# Fitting a nanobody to an actinomycete head-tail adaptor protein

A protein surface built largely from β-strands poses a double chemical problem. Its nonpolar side chains need partners of matching shape, while any polar group that a binder covers needs a replacement for the water it loses. Our site, on a head-tail adaptor protein from Actinomycetes, mixes aromatic, aliphatic and polar residues across its strands, nearby loops and a stretch of helix.

Target sequence: MSLNQLLTQPLSVQTMGAPTKDAYGDEIPGGLGTPFVVLGFLEQKASVEFQADRDTTVSDWVAHMRVTRLSGATWIPTLIGHLDQITFQGQLFQVNGVPEHAYNPRLQAVSHLICKLVAISG

Starting nanobody: QVQLVETGGGSVQAGDSLTLSCAASERLNSNYDFGWYRQVPGKEREPVAALLEAVLSPNYADSVEGRFTISRDNAKNTMYLRMSSLKPEDTAVYYCAAADARKREYKWKYWGQGTQVTVSS

A model of the two together, with the target as the first chain:
């Protein structure tokens, strides 16, 4: 059974634009890009052992995502990074940190993406 | 410019294996993306498999994953699609495609003329 048989749920991704500054030098967050769908699944990790991570809420989430998505008939690499947002079944999440590329030594290749997430309020 | 020629098509029985080849007219370096597509008359061409330089792992349509294997042989300037456990629904004209991956357009530029695969039940 291949990993792609597990990576089947549609995750809606929006990339975060670069931040800018206002007239006083304060940071203005970037805007969200156009949503695109990547197949994968979300996993809720037990909320244990994150006492040293002050930015993490009680519940930790991880997205497992395919390394490509289809746009029409064309495969496109999945581009997702820190602060990008994922929506799944009406729940909003934000990518926390740099996504990991899961390496499969048998394939000598990256098999899928692992993104640590923080649930955020809509 | 770059011409792609598919070979290896034919008629087989369900459960059989078949390997398609796609030979390029000139050397395609590691900066090229490659793909296999198929088309049933009256339907749009659909993706089957791809090797994208940026990803390095093969990509497959869910309907063929686990049964088909895409590969390339740079010394022979040839891309392959090994098809096993063939089903009647795999019957189609198969096309290979290539594009310069460095342009990041993800838009196929060179196409072969296709090879017919027919799978009888």
């Amino acid at each position: 059974m291949s990993l792609n048989q597990l990576l089947t749920q549609p995750l809606s991704v929006q990339t975060m634009g670069a931040p800018t500054k206002d007239a006083y030098g304060d940071e203005i967050p970037g805007g969200l890009g156009t949503p695109f769908v990547v197949l994968g699944f979300l996993e809720q990790k037990a909320s244990v052992e994150f006492q040293a991570d002050r930015d993490t809420t009680v519940s930790d989430w991880v997205a497992h995502m395919r390394v490509t998505r289809l746009s029409g008939a064309t495969w496109i690499p999945t581009l997702i990074g820190h602060l990008d947002q994922i929506t799944f079944q009406g729940q909003l999440f934000q990518v926390n940190g740099v996504p990991e590329h899961a390496y499969n030594p048998r394939l000598q290749a990256v098999s899928h993406l692992i993104c640590k997430l923080v649930a955020i309020s809509g | 410019q770059v011409q792609l020629v598919e070979t290896g098509g034919g008629s087989v029985q369900a459960g059989d294996s078949l390997t398609l080849s796609c030979a390029a007219s000139e050397r395609l370096n590691s900066n090229y993306d490659f793909g296999w597509y198929r088309q049933v008359p009256g339907k749009e061409r659909e993706p089957v498999a791809a090797l994208l330089e940026a990803v390095l792992s093969p990509n497959y349509a869910d309907s063929v994953e686990g049964r088909f294997t895409i590969s390339r042989d740079n010394a022979k300037n040839t891309m392959y699609l090994r098809m096993s456990s063939l089903k009647p629904e795999d019957t189609a004209v198969y096309y290979c495609a290539a594009a310069d991956a460095r342009k990041r357009e993800y838009k196929w530029k060179y196409w072969g003329q296709g090879t017919q695969v027919t799978v009888s039940s």

Residues are numbered sequentially along each chain, without an antibody numbering scheme. All structures and effects on binding here are computed predictions, not measurements.

The starting nanobody meets the target with its framework and the loops CDR2 and CDR3. Each step mutates the current lead, meaning the best design so far, and only an improvement is carried forward.

## Step 1: L52Y

Leu52, in the binder's CDR2, rests against target Trp75 and Pro77. Predicted binding with L52Y worsens sharply.

The variant has no reliable modelled pose, so there are no new contacts to inspect. A plausible reading is that the long, rigid tyrosine does not fit a space that accommodates leucine.

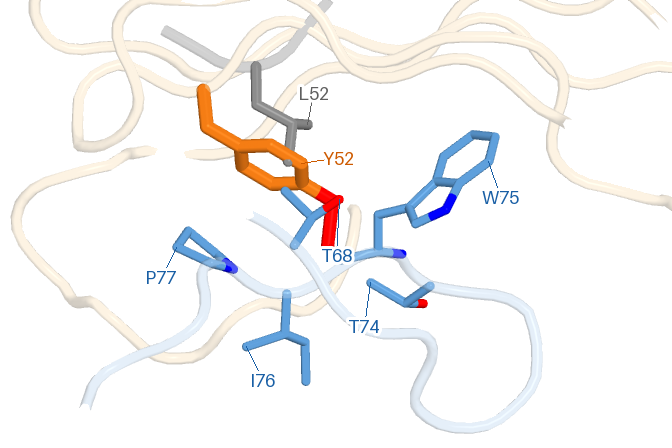
L52Y near target Trp75, Ile76 and Pro77, with the old side chain in gray, the new one in orange and target residues in blue. In every panel, a dashed line is a polar contact in that particular model; the text follows the consensus of the predictions, so the two can differ.

## Step 2: L56M

Leu56, also in CDR2, has no persistent contact with the target. L56M, when placed in the current lead, leaves predicted binding about where it was.

Methionine finds no steady partner either, so the exchange of nonpolar side chains seems to matter little. Leucine stays.

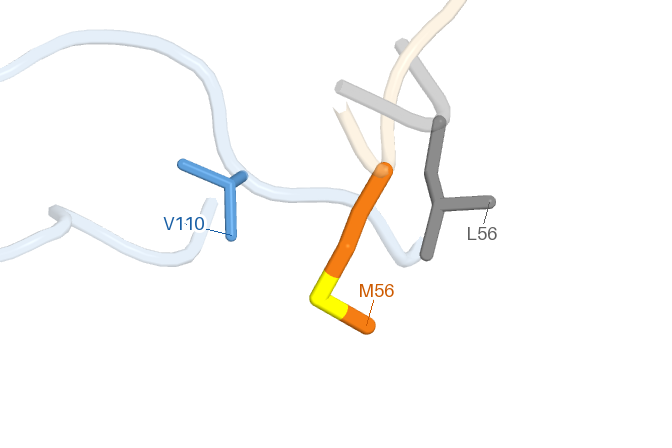
The binder's L56M beside target Val110.

## Step 3: P58L

Pro58 of CDR2 makes no lasting contact with the target. The P58L variant's predicted affinity increases, and it becomes the current lead.

Leu58 only grazes target Val110, but other contacts rearrange. The backbone of binder Val55 gains a hydrogen bond to target His101. Binder Tyr37 and Pro47 leave target Ala73, and Tyr37 now lies against target Thr74 and bonds to the Trp75 backbone. Proline restricts the main chain and lacks an amide hydrogen, so replacing it may let the binder settle better.

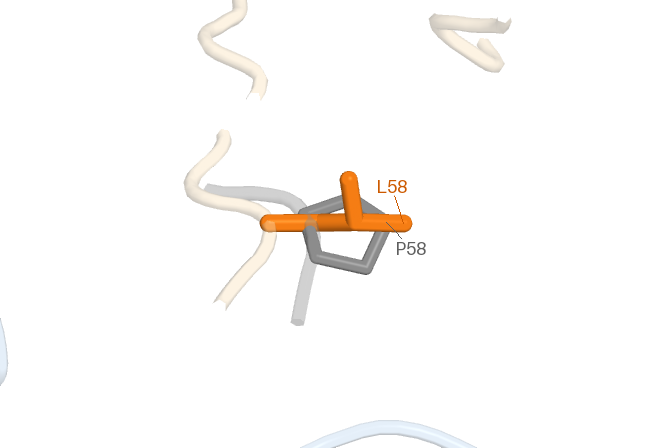
P58L, with the old binder laid onto the new pose.

## Step 4: N29F

Asn29 lies in CDR1 and does not engage the target. Relative to the current lead, N29F is predicted to bind about the same.

Phe29 makes no steady contact and is not kept. Added hydrophobic surface is unlikely to help unless something buries it.

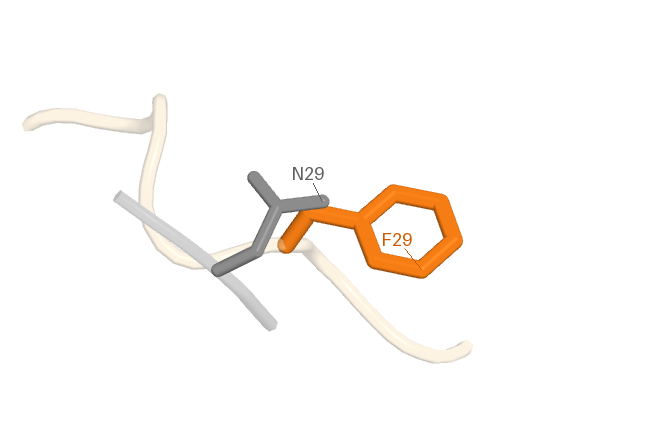
Close-up of N29F in the binder.

## Step 5: K103S

Lys103, in CDR3, has no regular partner on the target. Computed binding with K103S holds.

Serine has none either, which suggests that the positive charge here contributes little. The lead keeps its lysine.

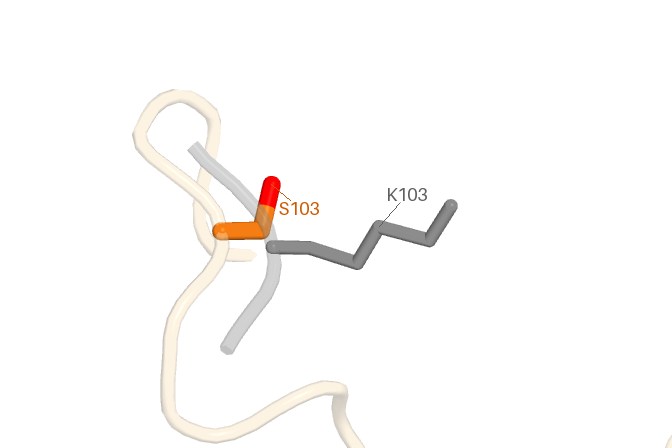
Close-up of K103S in the binder.

## Step 6: Y106F

Tyr106 of CDR3 leans on target Ile76 and Pro77, and phenylalanine removes only its hydroxyl. Placed in the current lead, Y106F shifts predicted binding very unfavorably.

No dependable pose emerges. The hydroxyl has no identified hydrogen bond to the target, so the contacts do not explain a loss this large.

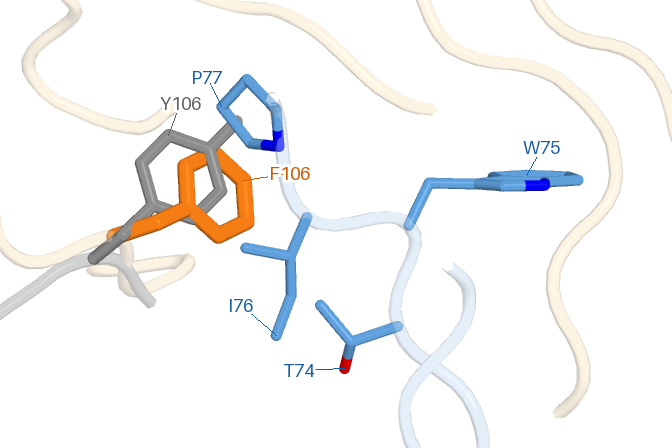
Y106F beside target Thr74, Trp75, Ile76 and Pro77.

## Step 7: A50F

Ala50, in CDR2, sets its methyl group against target Trp75. The A50F variant's predicted affinity decreases greatly.

The binder can no longer be placed with confidence. The small alanine probably leaves room for the target's indole ring, room that a phenyl group would take away.

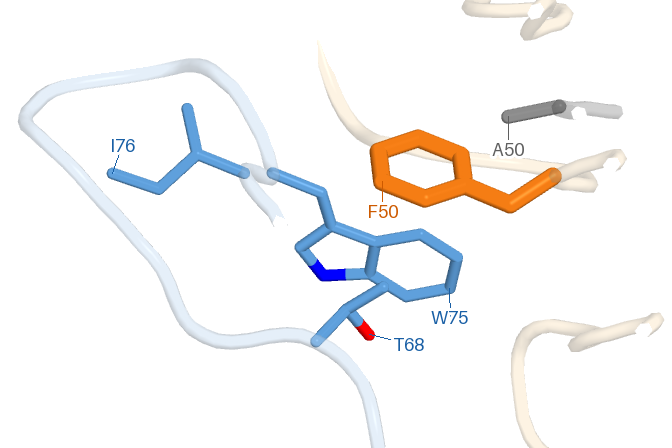
A50F near target Thr68, Trp75 and Ile76.

## Step 8: A99V and K107E

Neither Ala99 nor Lys107, both in CDR3, touches the target consistently. Relative to the current lead, the variant with A99V and K107E is predicted to bind better, and both mutations join P58L.

The new side chains also lack steady contacts, and the changes appear in CDR2. Binder Leu56 gains a main-chain hydrogen bond with target Val110. Binder Leu52 takes over from Ala54 and Val55 against target Pro77, and Val55 trades its hydrogen bond to target His101 for packing. The benefit is presumably indirect, and we cannot assign it to either mutation alone.

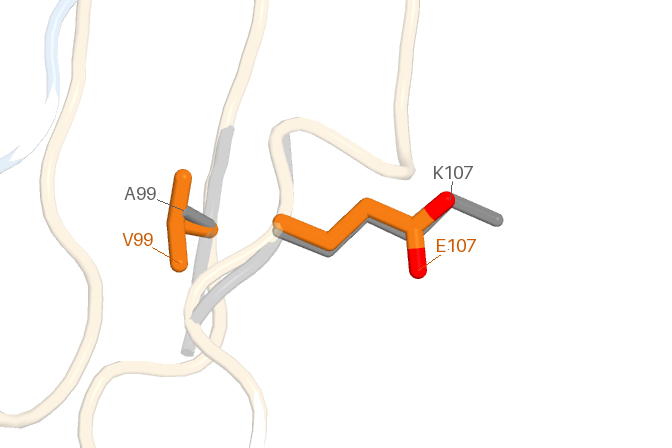
A99V and K107E, with the old binder laid onto the new pose.

## Step 9: N59V

Asn59 of CDR2 touches target Val67, Thr68 and Trp75, and hydrogen-bonds to Thr68. Modelled binding with N59V worsens.

Valine still meets Thr68 and Trp75, but its side chain cannot hydrogen-bond. Binder Leu58 also loses the backbone bond it makes with target Val110 in the lead, although binder Ser57 gains a bond there. The missing polar link to Thr68 is a likely part of the cost.

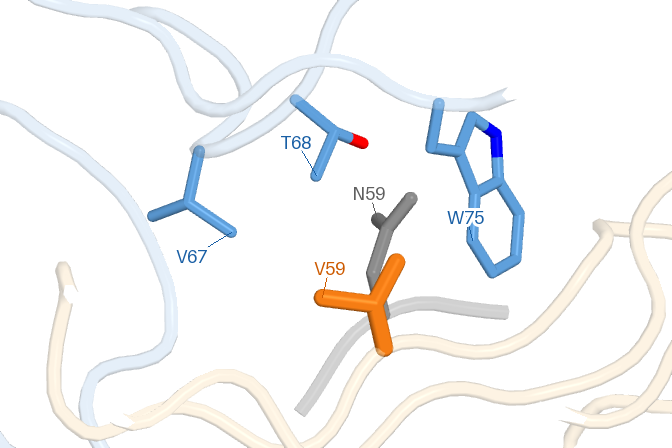
N59V with target Val67, Thr68 and Trp75.

## Step 10: W108F

Trp108, in CDR3, lies against target Thr74 and hydrogen-bonds to the backbone of target Trp75. In the current lead, W108F causes a large unfavorable shift in predicted binding.

The pose becomes uncertain. Phenylalanine is aromatic but smaller, and it lacks the indole NH, so the loss may reflect both poorer packing and a missing donor.

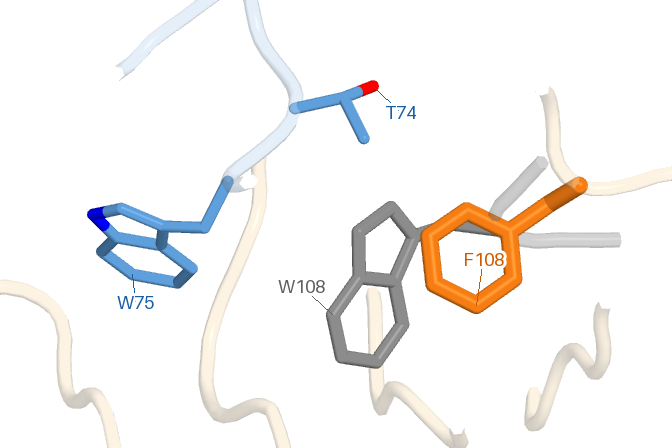
W108F beside target Thr74 and Trp75.

## Step 11: S57Y

In the current lead, Ser57 of CDR2 touches only target Val67. The S57Y variant's computed affinity increases, and the mutation is carried forward.

Tyr57 keeps that contact and reaches target Pro77, His101, Val110 and Leu113. Binder Leu58 also meets target Leu107, while binder Val55 and Asn59 give up some packing. The ring probably helps by covering a largely nonpolar patch that serine is too small to span.

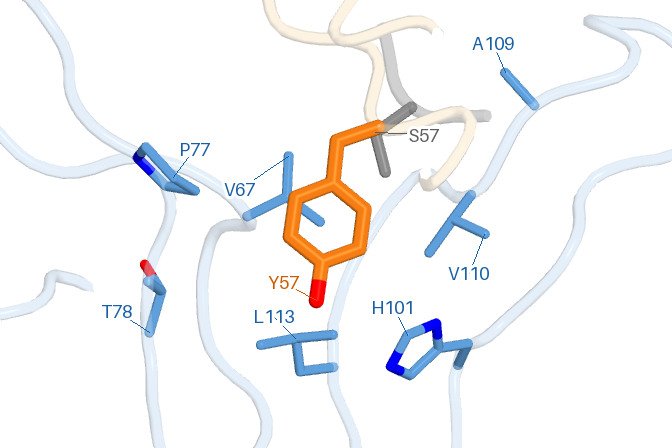
S57Y among target Val67, Pro77, His101, Val110 and Leu113.

## Step 12: A50T and N59D

Ala50 and Asn59 of CDR2 both touch target Trp75, and Asn59 bonds to target Thr68. Relative to the current lead, A50T with N59D is expected to bind far worse.

Both new residues preserve those contacts, and Asp59 adds a hydrogen bond to target Asn4. However, binder Tyr57 leaves target Pro77, His101 and Leu113 for Thr68 and Ser111. Extra bulk, a new charge or both may unseat the ring, but this pair cannot tell us which.

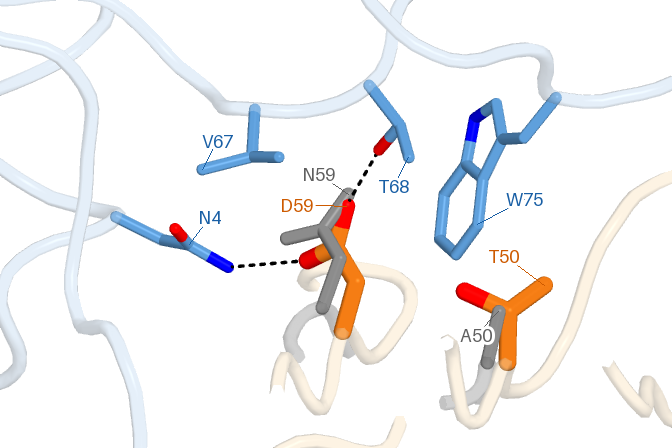
A50T and N59D near target Asn4, Val67, Thr68 and Trp75.

## Step 13: Y57E and L58Q

In CDR2, Tyr57 covers the patch around target Val110, while Leu58 touches target Leu107 and Ala109 and pairs with the Val110 backbone. Predicted binding with Y57E and L58Q worsens severely.

There is no trustworthy pose. Glutamate and glutamine are costly to strip of water and probably suit this nonpolar surface poorly, though their separate effects are unknown.

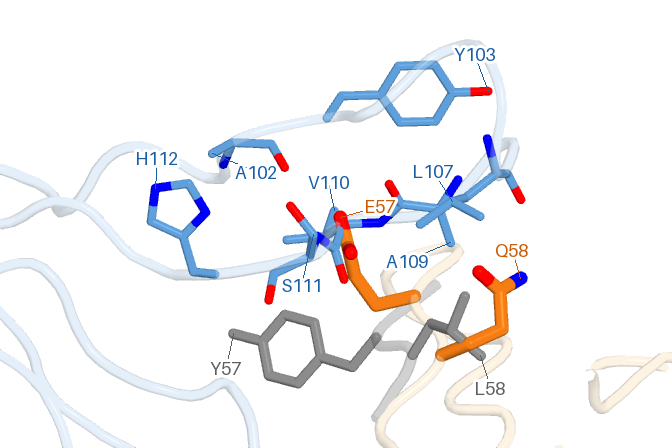
Y57E and L58Q laid onto the earlier design's pose, near target Tyr103, Leu107, Ala109 and Val110.

## Step 14: L52Q

Leu52 of CDR2 now sits against target Thr68 and Pro77. L52Q, introduced into the current lead, shifts computed binding unfavorably.

Glutamine only brushes target Thr68, Trp75 and Pro77, and binder Tyr57 and Leu58 lose some of their contacts. Together with L52Y, this suggests that the position needs both moderate size and nonpolar character.

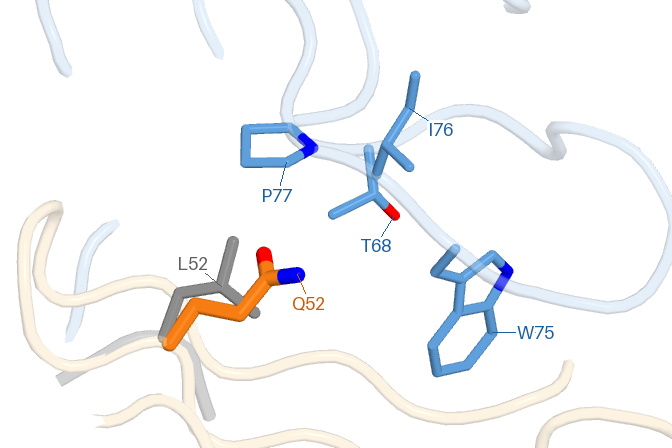
L52Q near target Thr68, Trp75, Ile76 and Pro77.

## Step 15: L58D

Leu58 of CDR2 contacts target Leu107 and Ala109, with a main-chain bond to target Val110. The L58D variant's predicted affinity decreases steeply.

Aspartate holds no steady contact and the pose shifts. Binder Leu52 and Tyr57 both lose target Pro77, and Tyr57 also loses His101. A carboxylate probably resists burial against these aliphatic groups, disturbing the rest of the loop.

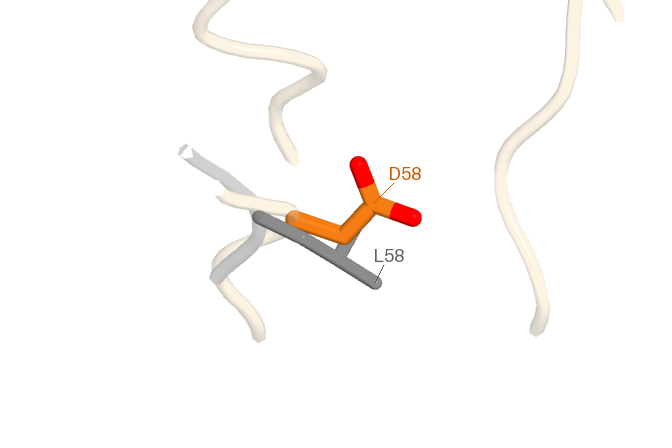
L58D, with the old binder laid onto the new pose.

## Step 16: Y57N

Tyr57 of CDR2 spans target Val67, Pro77, His101, Val110 and Leu113. Relative to the current lead, Y57N is predicted to bind worse.

Asparagine keeps Val67 and hydrogen-bonds to the Val110 backbone, but the wider packing disappears, and binder Leu58 leaves target Leu107 and Ala109. Like serine, this small polar residue seems unable to match the coverage of a ring.

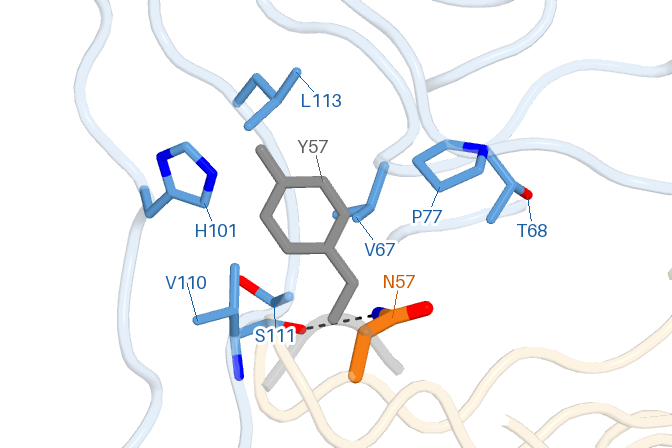
Y57N among target Val67, Pro77, His101, Val110 and Leu113.

## Step 17: L58Y

Here tyrosine replaces Leu58, the CDR2 residue that rests on target Leu107 and Ala109 and bonds to the Val110 backbone. Modelled binding with L58Y holds, so the lead is unchanged.

Of those partners, Tyr58 keeps only Ala109. Binder Leu52 and Tyr57 lose some packing, while binder Val55 picks up target His101 and Tyr57 picks up target Thr68. These exchanges may offset each other, and the position appears to tolerate a large, neutral ring.

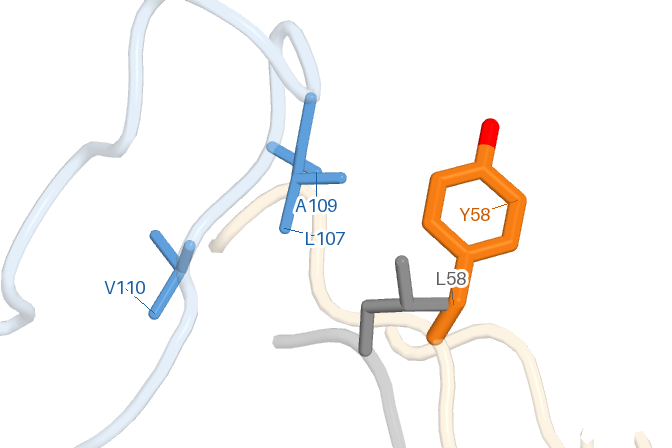
L58Y beside target Leu107, Ala109 and Val110.

## The final design: S57Y, P58L, A99V and K107E

The best design overall is the lead from step 11. It is predicted to bind far better than the starting nanobody, and its interface is modelled with confidence.

Final sequence: QVQLVETGGGSVQAGDSLTLSCAASERLNSNYDFGWYRQVPGKEREPVAALLEAVLYLNYADSVEGRFTISRDNAKNTMYLRMSSLKPEDTAVYYCAAVDARKREYEWKYWGQGTQVTVSS

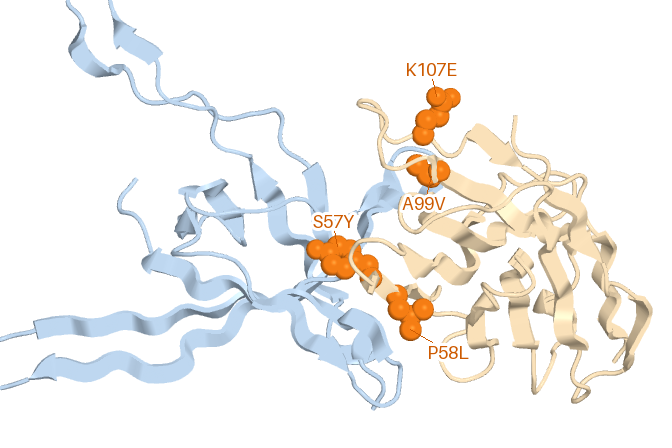
The whole final complex, with the target in pale blue, the binder in pale orange and the side chains that differ from the start as orange spheres.

## What this target wants from a binder

The predictions favor a CDR2 that covers the nonpolar surface around target Val110. That means a broad ring such as tyrosine at binder position 57 and leucine at 58, where tyrosine is tolerated. In the final design, the backbones of binder residues 56 and 58 also hydrogen-bond with Val110.

Along the target strand from Thr74 to Pro77, they favor a close fit from the binder's original residues: small Ala50, aliphatic Leu52, Tyr106 with its hydroxyl, and Trp108 with its indole donor. Binder Asn59 supplies a neutral hydrogen-bonding partner for target Thr68. The binder's Val99 and Glu107 are favored as a pair, despite having no steady contact.

The framework adds contacts that no step tests directly, including binder Tyr37 with the target Trp75 backbone, binder Glu65 with target Ser2 and Asn4, and a salt bridge from binder Asp62 to target Arg66.

On the binder, the predictions argue against bulky rings at 50 and 52, polar amides at 52 and 57, negative charge at 58, valine at 59, and even the seemingly conservative phenylalanine at 106 or 108.